The target is a SpoVT-AbrB domain-containing protein from Thermoprotei.

Target sequence: MMKELRLKVKVDSKGRVTIPQHIRESLSIGTGTYFEMMVDFENKQIVLKPLIKGRSEGIVLDVVVKANTAKDLYEIMNTCIEGGYDIISFNCIHGEAYECTLSVYAIDEEQASKLRRLLHNYLRI

Starting nanobody, numbered sequentially like the target: QVQLQESGGGLVQAGGSLRLSCAASGTISSSNLMGWYRQAPGKQREWVAGIFGNSMTFYADFVKGRFTISRDNAKNTVFLQMNSLKPEDTAVYYCNRKALRRRGRHNPWGKGTQVTVSS

Computed backbone of the complex, before any changes:
Amino acid sequence: MMKELRLKVKVDSKGRVTIPQHIRESLSIGTGTYFEMMVDFENKQIVLKPLIKGRSEGIVLDVVVKANTAKDLYEIMNTCIEGGYDIISFNCIHGEAYECTLSVYAIDEEQASKLRRLLHNYLRI
Amino acid sequence: QVQLQESGGGLVQAGGSLRLSCAASGTISSSNLMGWYRQAPGKQREWVAGIFGNSMTFYADFVKGRFTISRDNAKNTVFLQMNSLKPEDTAVYYCNRKALRRRGRHNPWGKGTQVTVSS
Repeated sequence: MMKELRLKVKVDSKGRVTIPQHIRESLSIGTGTYFEMMVDFENKQIVLKPLIKGRSEGIVLDVVVKANTAKDLYEIMNTCIEGGYDIISFNCIHGEAYECTLSVYAIDEEQASKLRRLLHNYLRI
Repeated sequence: QVQLQESGGGLVQAGGSLRLSCAASGTISSSNLMGWYRQAPGKQREWVAGIFGNSMTFYADFVKGRFTISRDNAKNTVFLQMNSLKPEDTAVYYCNRKALRRRGRHNPWGKGTQVTVSS
């Protein structure tokens, strides 16, 4: 029978919580580890699951893209998802066109290389 | 595999409103990209609106502020509020989910929900 460990953690003014060091060490969670956050609104629970467990350590790739229309933004996101990339963040400034910073998780360098080719029409120089 | 079911369509007079719902059989992650599409007879399916996360929304130019996409993650449901409806909005409306990670299956289109706007 597995025993659970119960700890009290506190959200700070920036919305952050600390995973205590002894827990990070026990679970082999290092600096730079990404998590999938699963939210259960009905039960008011948050579950964090490390993305690296199970296979590759993966690569976080940051790209800057330019899109003229909202449809182009949607297609950029759709292209990433269909290509197997997890979108971590997508932040845009809208002037005459959208200029967006896209952070994605790629499972390896080959997949990371493919992303730039898939998005070449949208990449900012 | 997440199944999607569209509802809320019907017959409405021009200028009227409808609220479409897209209920999912499983959890819709905030990392999913959800979209509404429509297809009129004899035409290709066209994108109408999309939502990523809780509040990043995207609209086709023809929407011109008349439609609002939203989601309720607790109910695993995405909505399309359609106001100021025009006869050219007559179509079957579909929702679609683009799942992140572990892609091994395509999300097939559902049956859609018919919207008919009479003049």

Every structure and binding effect described here is computed, and none has been measured.

The first variant, G50D+R103L, comes out behind the starting nanobody in the prediction. Originally, G50 in CDR2 grazes the target's Y74, and R103 in CDR3 has no lasting contact. An aspartate brings bulk and charge to a spot that had neither, which may be costly beside an aromatic ring. The variant cannot be placed reliably on the target, however, so this remains a guess.

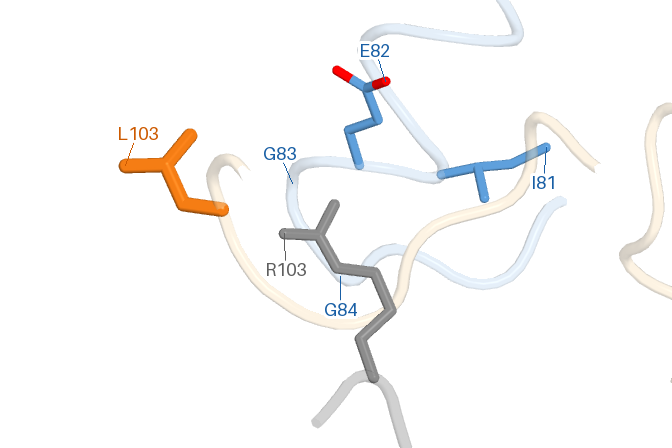
R103L near target residues I81 and E82, with the old side chain gray, the new one orange and the target's residues blue. Dashes in these pictures mark polar contacts in a single prediction; the description keeps to bonds found in a majority of the models.

M34I+A99F is disfavored by the calculation. Both original residues are marginal to the interface: M34 in CDR1 brushes the target's Y74, and A99 in CDR3 brushes its I81. A phenyl ring needs much more room than a methyl group, so crowding is plausible, but the modelled complex is too uncertain to show it.

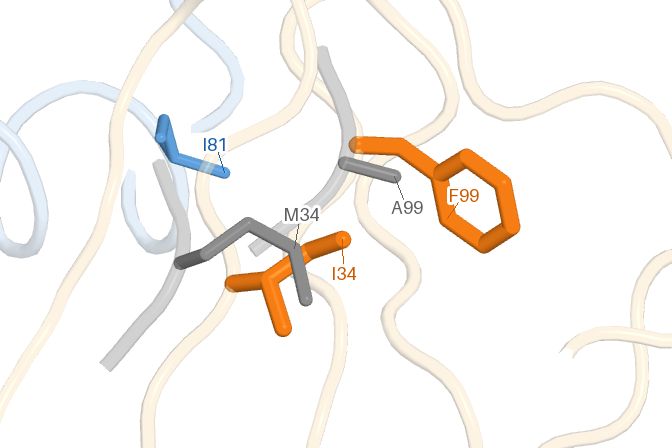
A99F and M34I, with the target's I81.

With M56L+A99S, predicted binding is stronger. In CDR2, M56 lay against the target's F90, whereas L56 meets its C92 and Y98 in a shifted pose. S99, like the alanine, only skims the target's I81. Elsewhere, binder K98 gains a hydrogen bond to target N78, and binder L100 forms a backbone-to-backbone hydrogen bond with the strand residue I87, while binder L33 and F52 give up some packing. The benefit may come from this reseating as a whole. The variant becomes the running best.

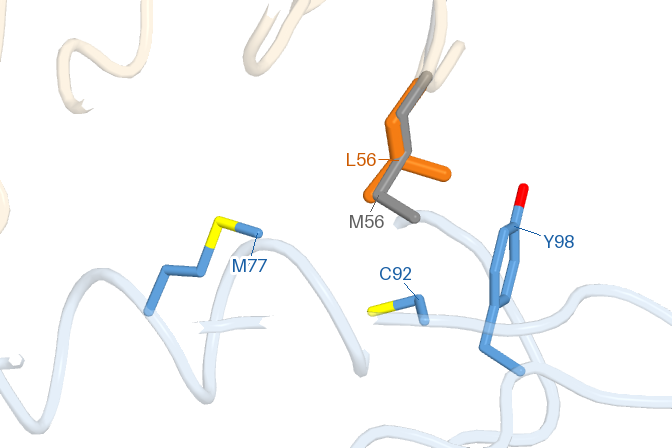
M56L with target residues M77, C92 and Y98.

R102M+N107Y, both in CDR3, has a negative predicted effect. In the running best, R102 rests against the target's D86 and makes a hydrogen bond to it involving the backbone, while N107 hardly reaches the target's I81. Methionine removes a positive charge near an acidic residue, a possible cost, though no dependable pose emerges to confirm it.

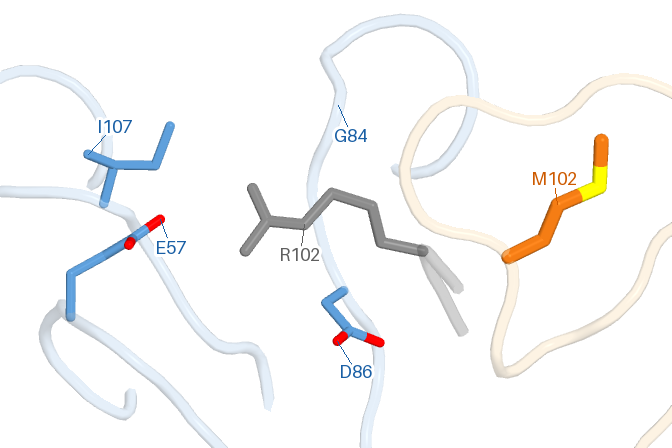
R102M with target residues E57, G84 and D86.

T57L+R102N also ranks worse in the prediction. T57 in CDR2 had a faint contact with the target's Y98, and R102 engaged its D86, but neither replacement holds a steady contact. The pose moves, and binder R101 loses its salt bridge to D86 while binder R105 loses a hydrogen bond to the target's I81 backbone. Some new helix packing appears, apparently too little to make up for the loosened CDR3.

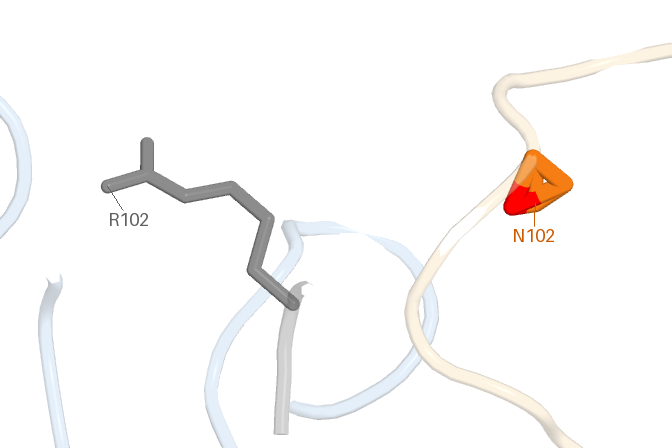
R102N, with no target residue close enough to be drawn.

For L33M+R103K, predicted binding is weaker. M33 in CDR1 covers the same target helix residues as the leucine, Y74 and M77. R103 sat near the like-charged R55 of the target, and K103 has no persistent partner. The binder's framework residue Y37 stops packing against target Y74, while binder R102 picks up target G84. These modest changes do not clearly explain the result.

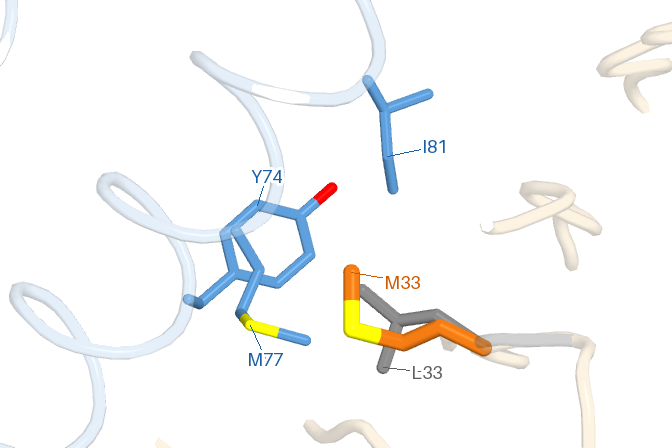
L33M with target residues Y74, M77 and I81.

S99V+R102F falls far behind in the prediction. It replaces the small polar residue at the edge of the target's I81 with a branched one, and the arginine beside the target's D86 with an aromatic ring. The variant has no trustworthy placement. Three different replacements of R102 have now fared poorly, suggesting that arginine suits this acidic spot, although each came with a second substitution.

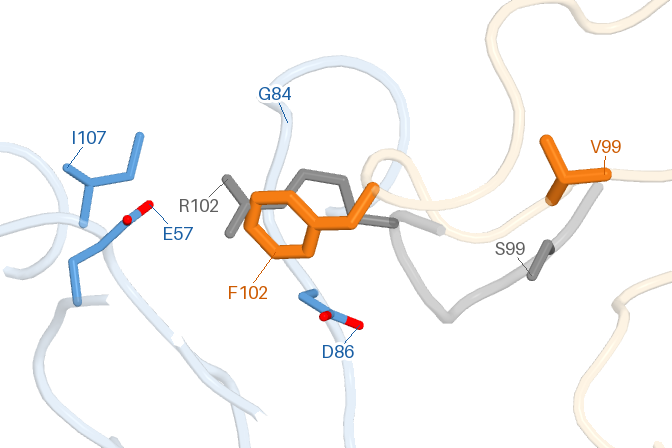
R102F and S99V, with target residues including E57 and D86.

The calculation strongly disfavors L33P+L100Y. Both leucines occupy hydrophobic surface: L33 against the target's Y74 and M77, and L100 against its I81, I87 and F90, with the backbone bond to I87. Proline removes a backbone NH and could distort CDR1, while tyrosine may be too large for the space between helix and strand. The structure is too uncertain to tell these possibilities apart.

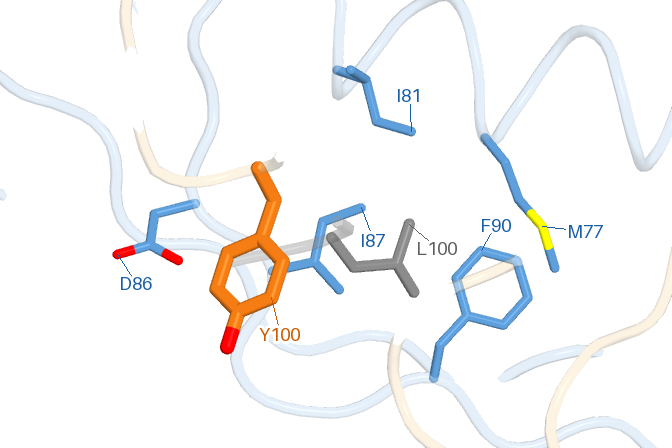
L100Y among target residues M77, I81, I87 and F90.

The predicted effect of L33V+R105K is negative. Valine has less reach than the leucine touching the target's Y74 and M77. R105 in CDR3 lies along the target's I81 and hydrogen-bonds to the backbone of I81 and Y85. Lysine keeps the charge but lacks the broad guanidinium group that can span such acceptors. Either loss could matter, and the variant's own contacts cannot be read with confidence.

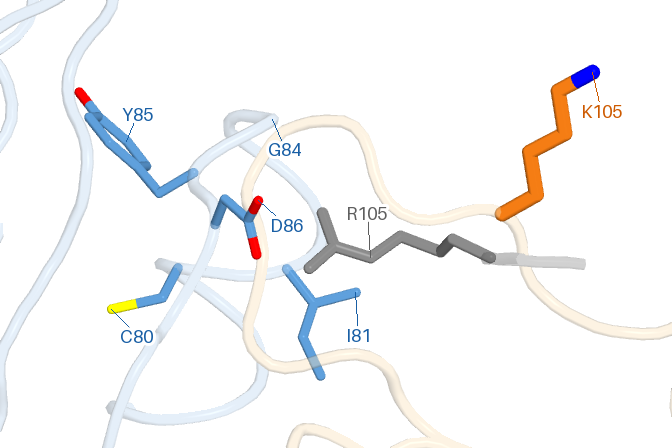
R105K with target residues I81, G84 and Y85.

S99N+R101V ranks worse by calculation. N99 remains at the fringe of the target's I81. R101 formed a salt bridge with the target's D86, whereas V101 simply rests against D86 and target L51. Binder Y37, W47 and R102 also lose packing, against target Y74, A70 and D86 respectively. The cost may reflect this wider loosening as well as the missing charge pair.

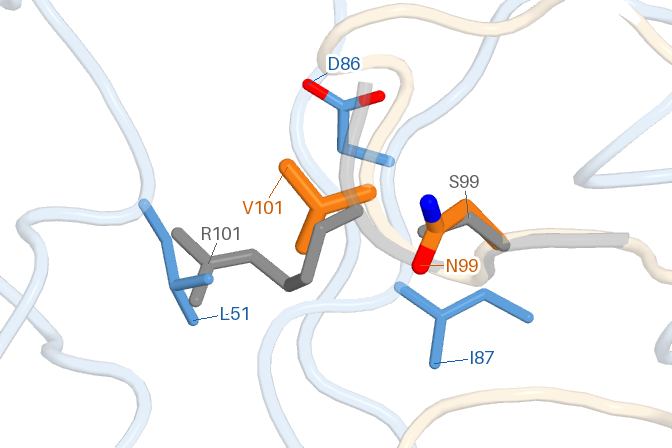
R101V and S99N, with target residues L51, D86 and I87.

S31K+F58M comes out ahead in the prediction. S31 in CDR1 had no regular partner, but the longer, positive K31 forms a salt bridge with the target's D86. In CDR2, the flexible M58 keeps the phenylalanine's contacts with target A70 and L73 and exchanges M77 for Y74. The pose shifts, so that binder L33 regains target N78 and I81 and binder F52 regains I87, while the hydrogen bonds from binder K98 to N78 and from L100 to I87 disappear. The salt bridge is an appealing explanation, but its contribution is not isolated. Both substitutions carry forward into the running best.

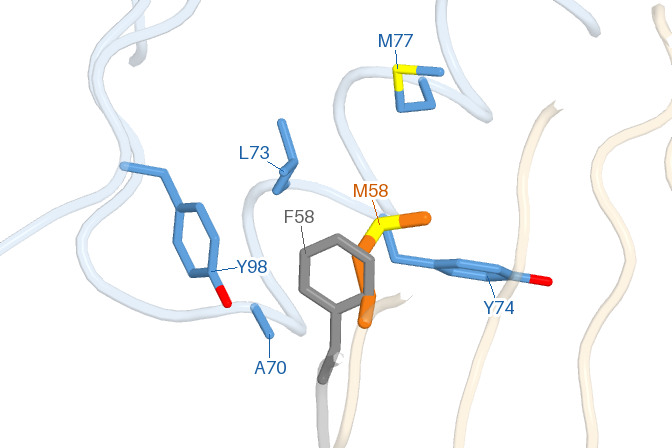
F58M with target residues A70, L73, Y74, M77 and Y98.

Predicted binding is much weaker for L33Q+G35I. L33 now spans the target's Y74, M77, N78 and I81, a largely nonpolar helix face that probably suits an amide poorly. G35, also in CDR1, lies just within reach of target Y74, where isoleucine may not fit. Both ideas are inferences from the running best, because the variant finds no well-defined pose.

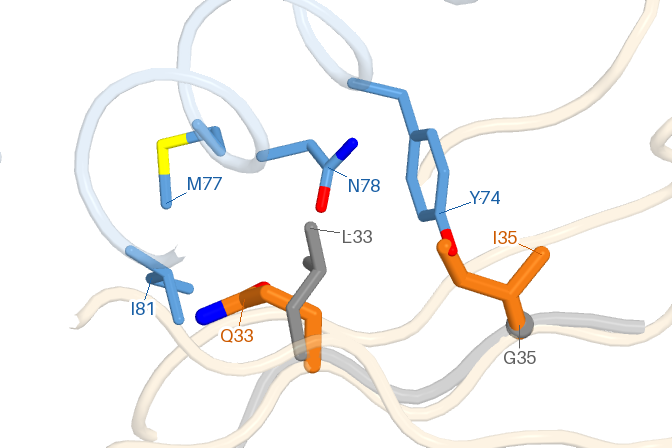
L33Q and G35I, with target residues Y74, M77, N78 and I81.

F52L+R101Y is disfavored in the calculation. The F52 ring in CDR2 reaches the target's M77, I87 and F90, and the smaller leucine retains only F90. R101 by now merely brushes target I81, whereas Y101 lies against target I88 and hydrogen-bonds to its backbone. As the pose shifts, binder K98 and L100 recover their hydrogen bonds, but binder L56 loses target M77. Extra hydrogen bonds seem not to repay the thinner hydrophobic cover.

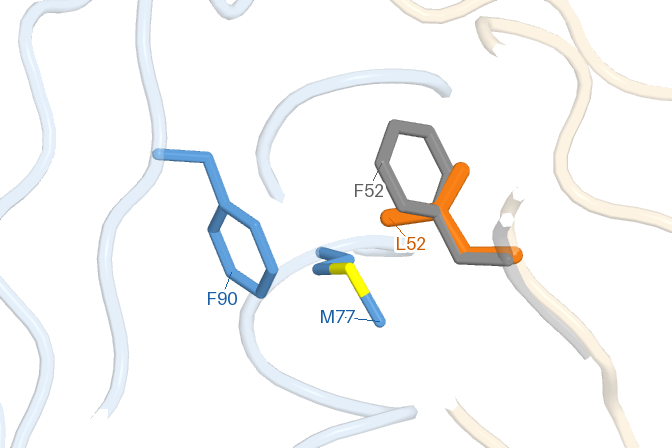
F52L with target residues M77 and F90.

S55Y+K98D has a large negative predicted effect. Position 55 in CDR2 only grazes the target's F90, whether serine or tyrosine. K98 in CDR3 lay against target N78 and formed a salt bridge with E82, while D98 touches only I81. Binder L100 also loses contact with target D86. Reversing the charge near a glutamate is the likelier cause.

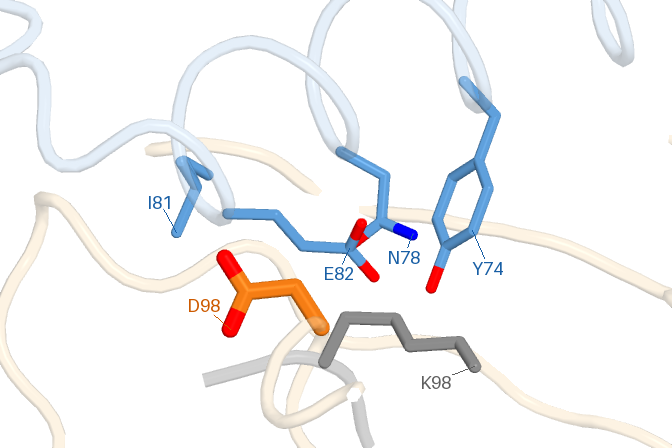
K98D with target residues Y74, N78, I81 and E82.

N54D+R101Y is favored by the calculation. Position 54 in CDR2 has no steady target contact before or after, and Y101 gives up the arginine's faint touch on target I81, so the contacts do not explain the gain. R101Y came out behind when paired with F52L, which points to the importance of the accompanying substitution without showing that tyrosine itself helps. This variant becomes the running best.

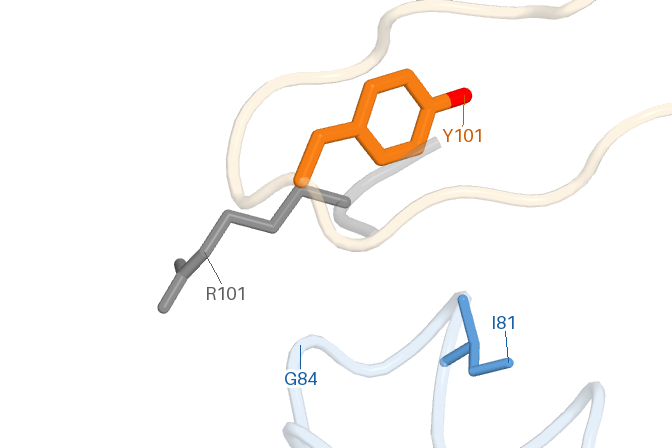
R101Y with target residues I81 and G84.

K98R+S99E ranks far worse in the prediction. R98 keeps the lysine's salt bridge with the target's E82 and adds a hydrogen bond to its N78, while E99, like the serine, scarcely touches its I81. Neighboring binder L100, however, loses target Y85 and D86. The glutamate may be unwelcome near an acidic surface, or the bulkier pair may disturb CDR3. Preserving a salt bridge evidently does not guarantee a good prediction.

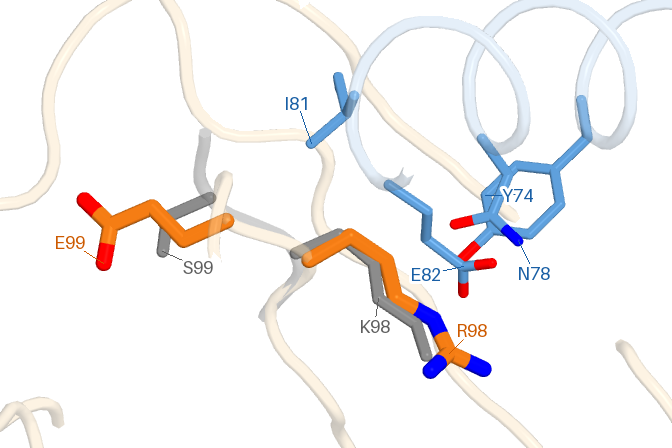
K98R and S99E, with target residues N78, I81 and E82.

The best design overall carries S31K+N54D+M56L+F58M+A99S+R101Y. Its predicted binding is far stronger than that of the start, and its interface is modelled with moderate confidence.

Final sequence: QVQLQESGGGLVQAGGSLRLSCAASGTISSKNLMGWYRQAPGKQREWVAGIFGDSLTMYADFVKGRFTISRDNAKNTVFLQMNSLKPEDTAVYYCNRKSLYRRGRHNPWGKGTQVTVSS

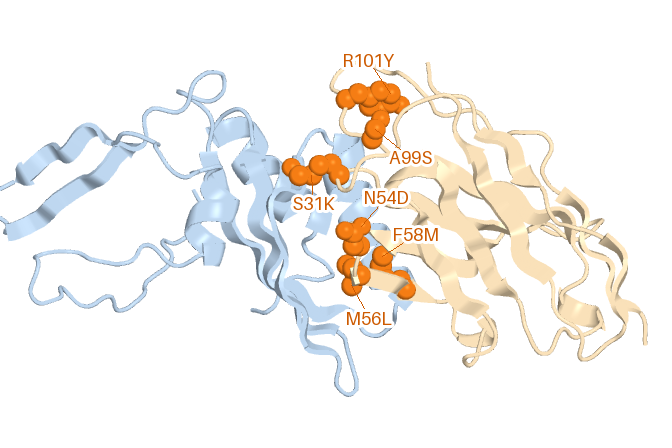
The final complex, with the target pale blue, the binder pale orange and the side chains that differ from the start as orange spheres.

For this target, the predictions favor broad hydrophobic coverage of the helix from A70 to I81 and the adjacent strand at I87 and F90. On the binder, that means leucine at 33 along the helix, an aromatic ring at 52 bridging helix and strand, and the nonpolar L56 and M58 beside them. Framework W47 covers the target's A70, K71 and Y74, framework Y37 hydrogen-bonds to Y74, and L100 in CDR3 lies along the target's G84 to D86. The target's acidic residues are matched by lysines, with binder K98 at E82 and binder K31 at D86.

The predictions also favor keeping the binder's glycines at 35 and 50, a small residue at 99 and the arginines at 102 and 105. They argue against replacing L33 or L100, shrinking F52, and placing an acid at 98 or 99. Since every variant changes two positions together, these are tendencies drawn from paired substitutions, and the share owed to any single residue remains uncertain.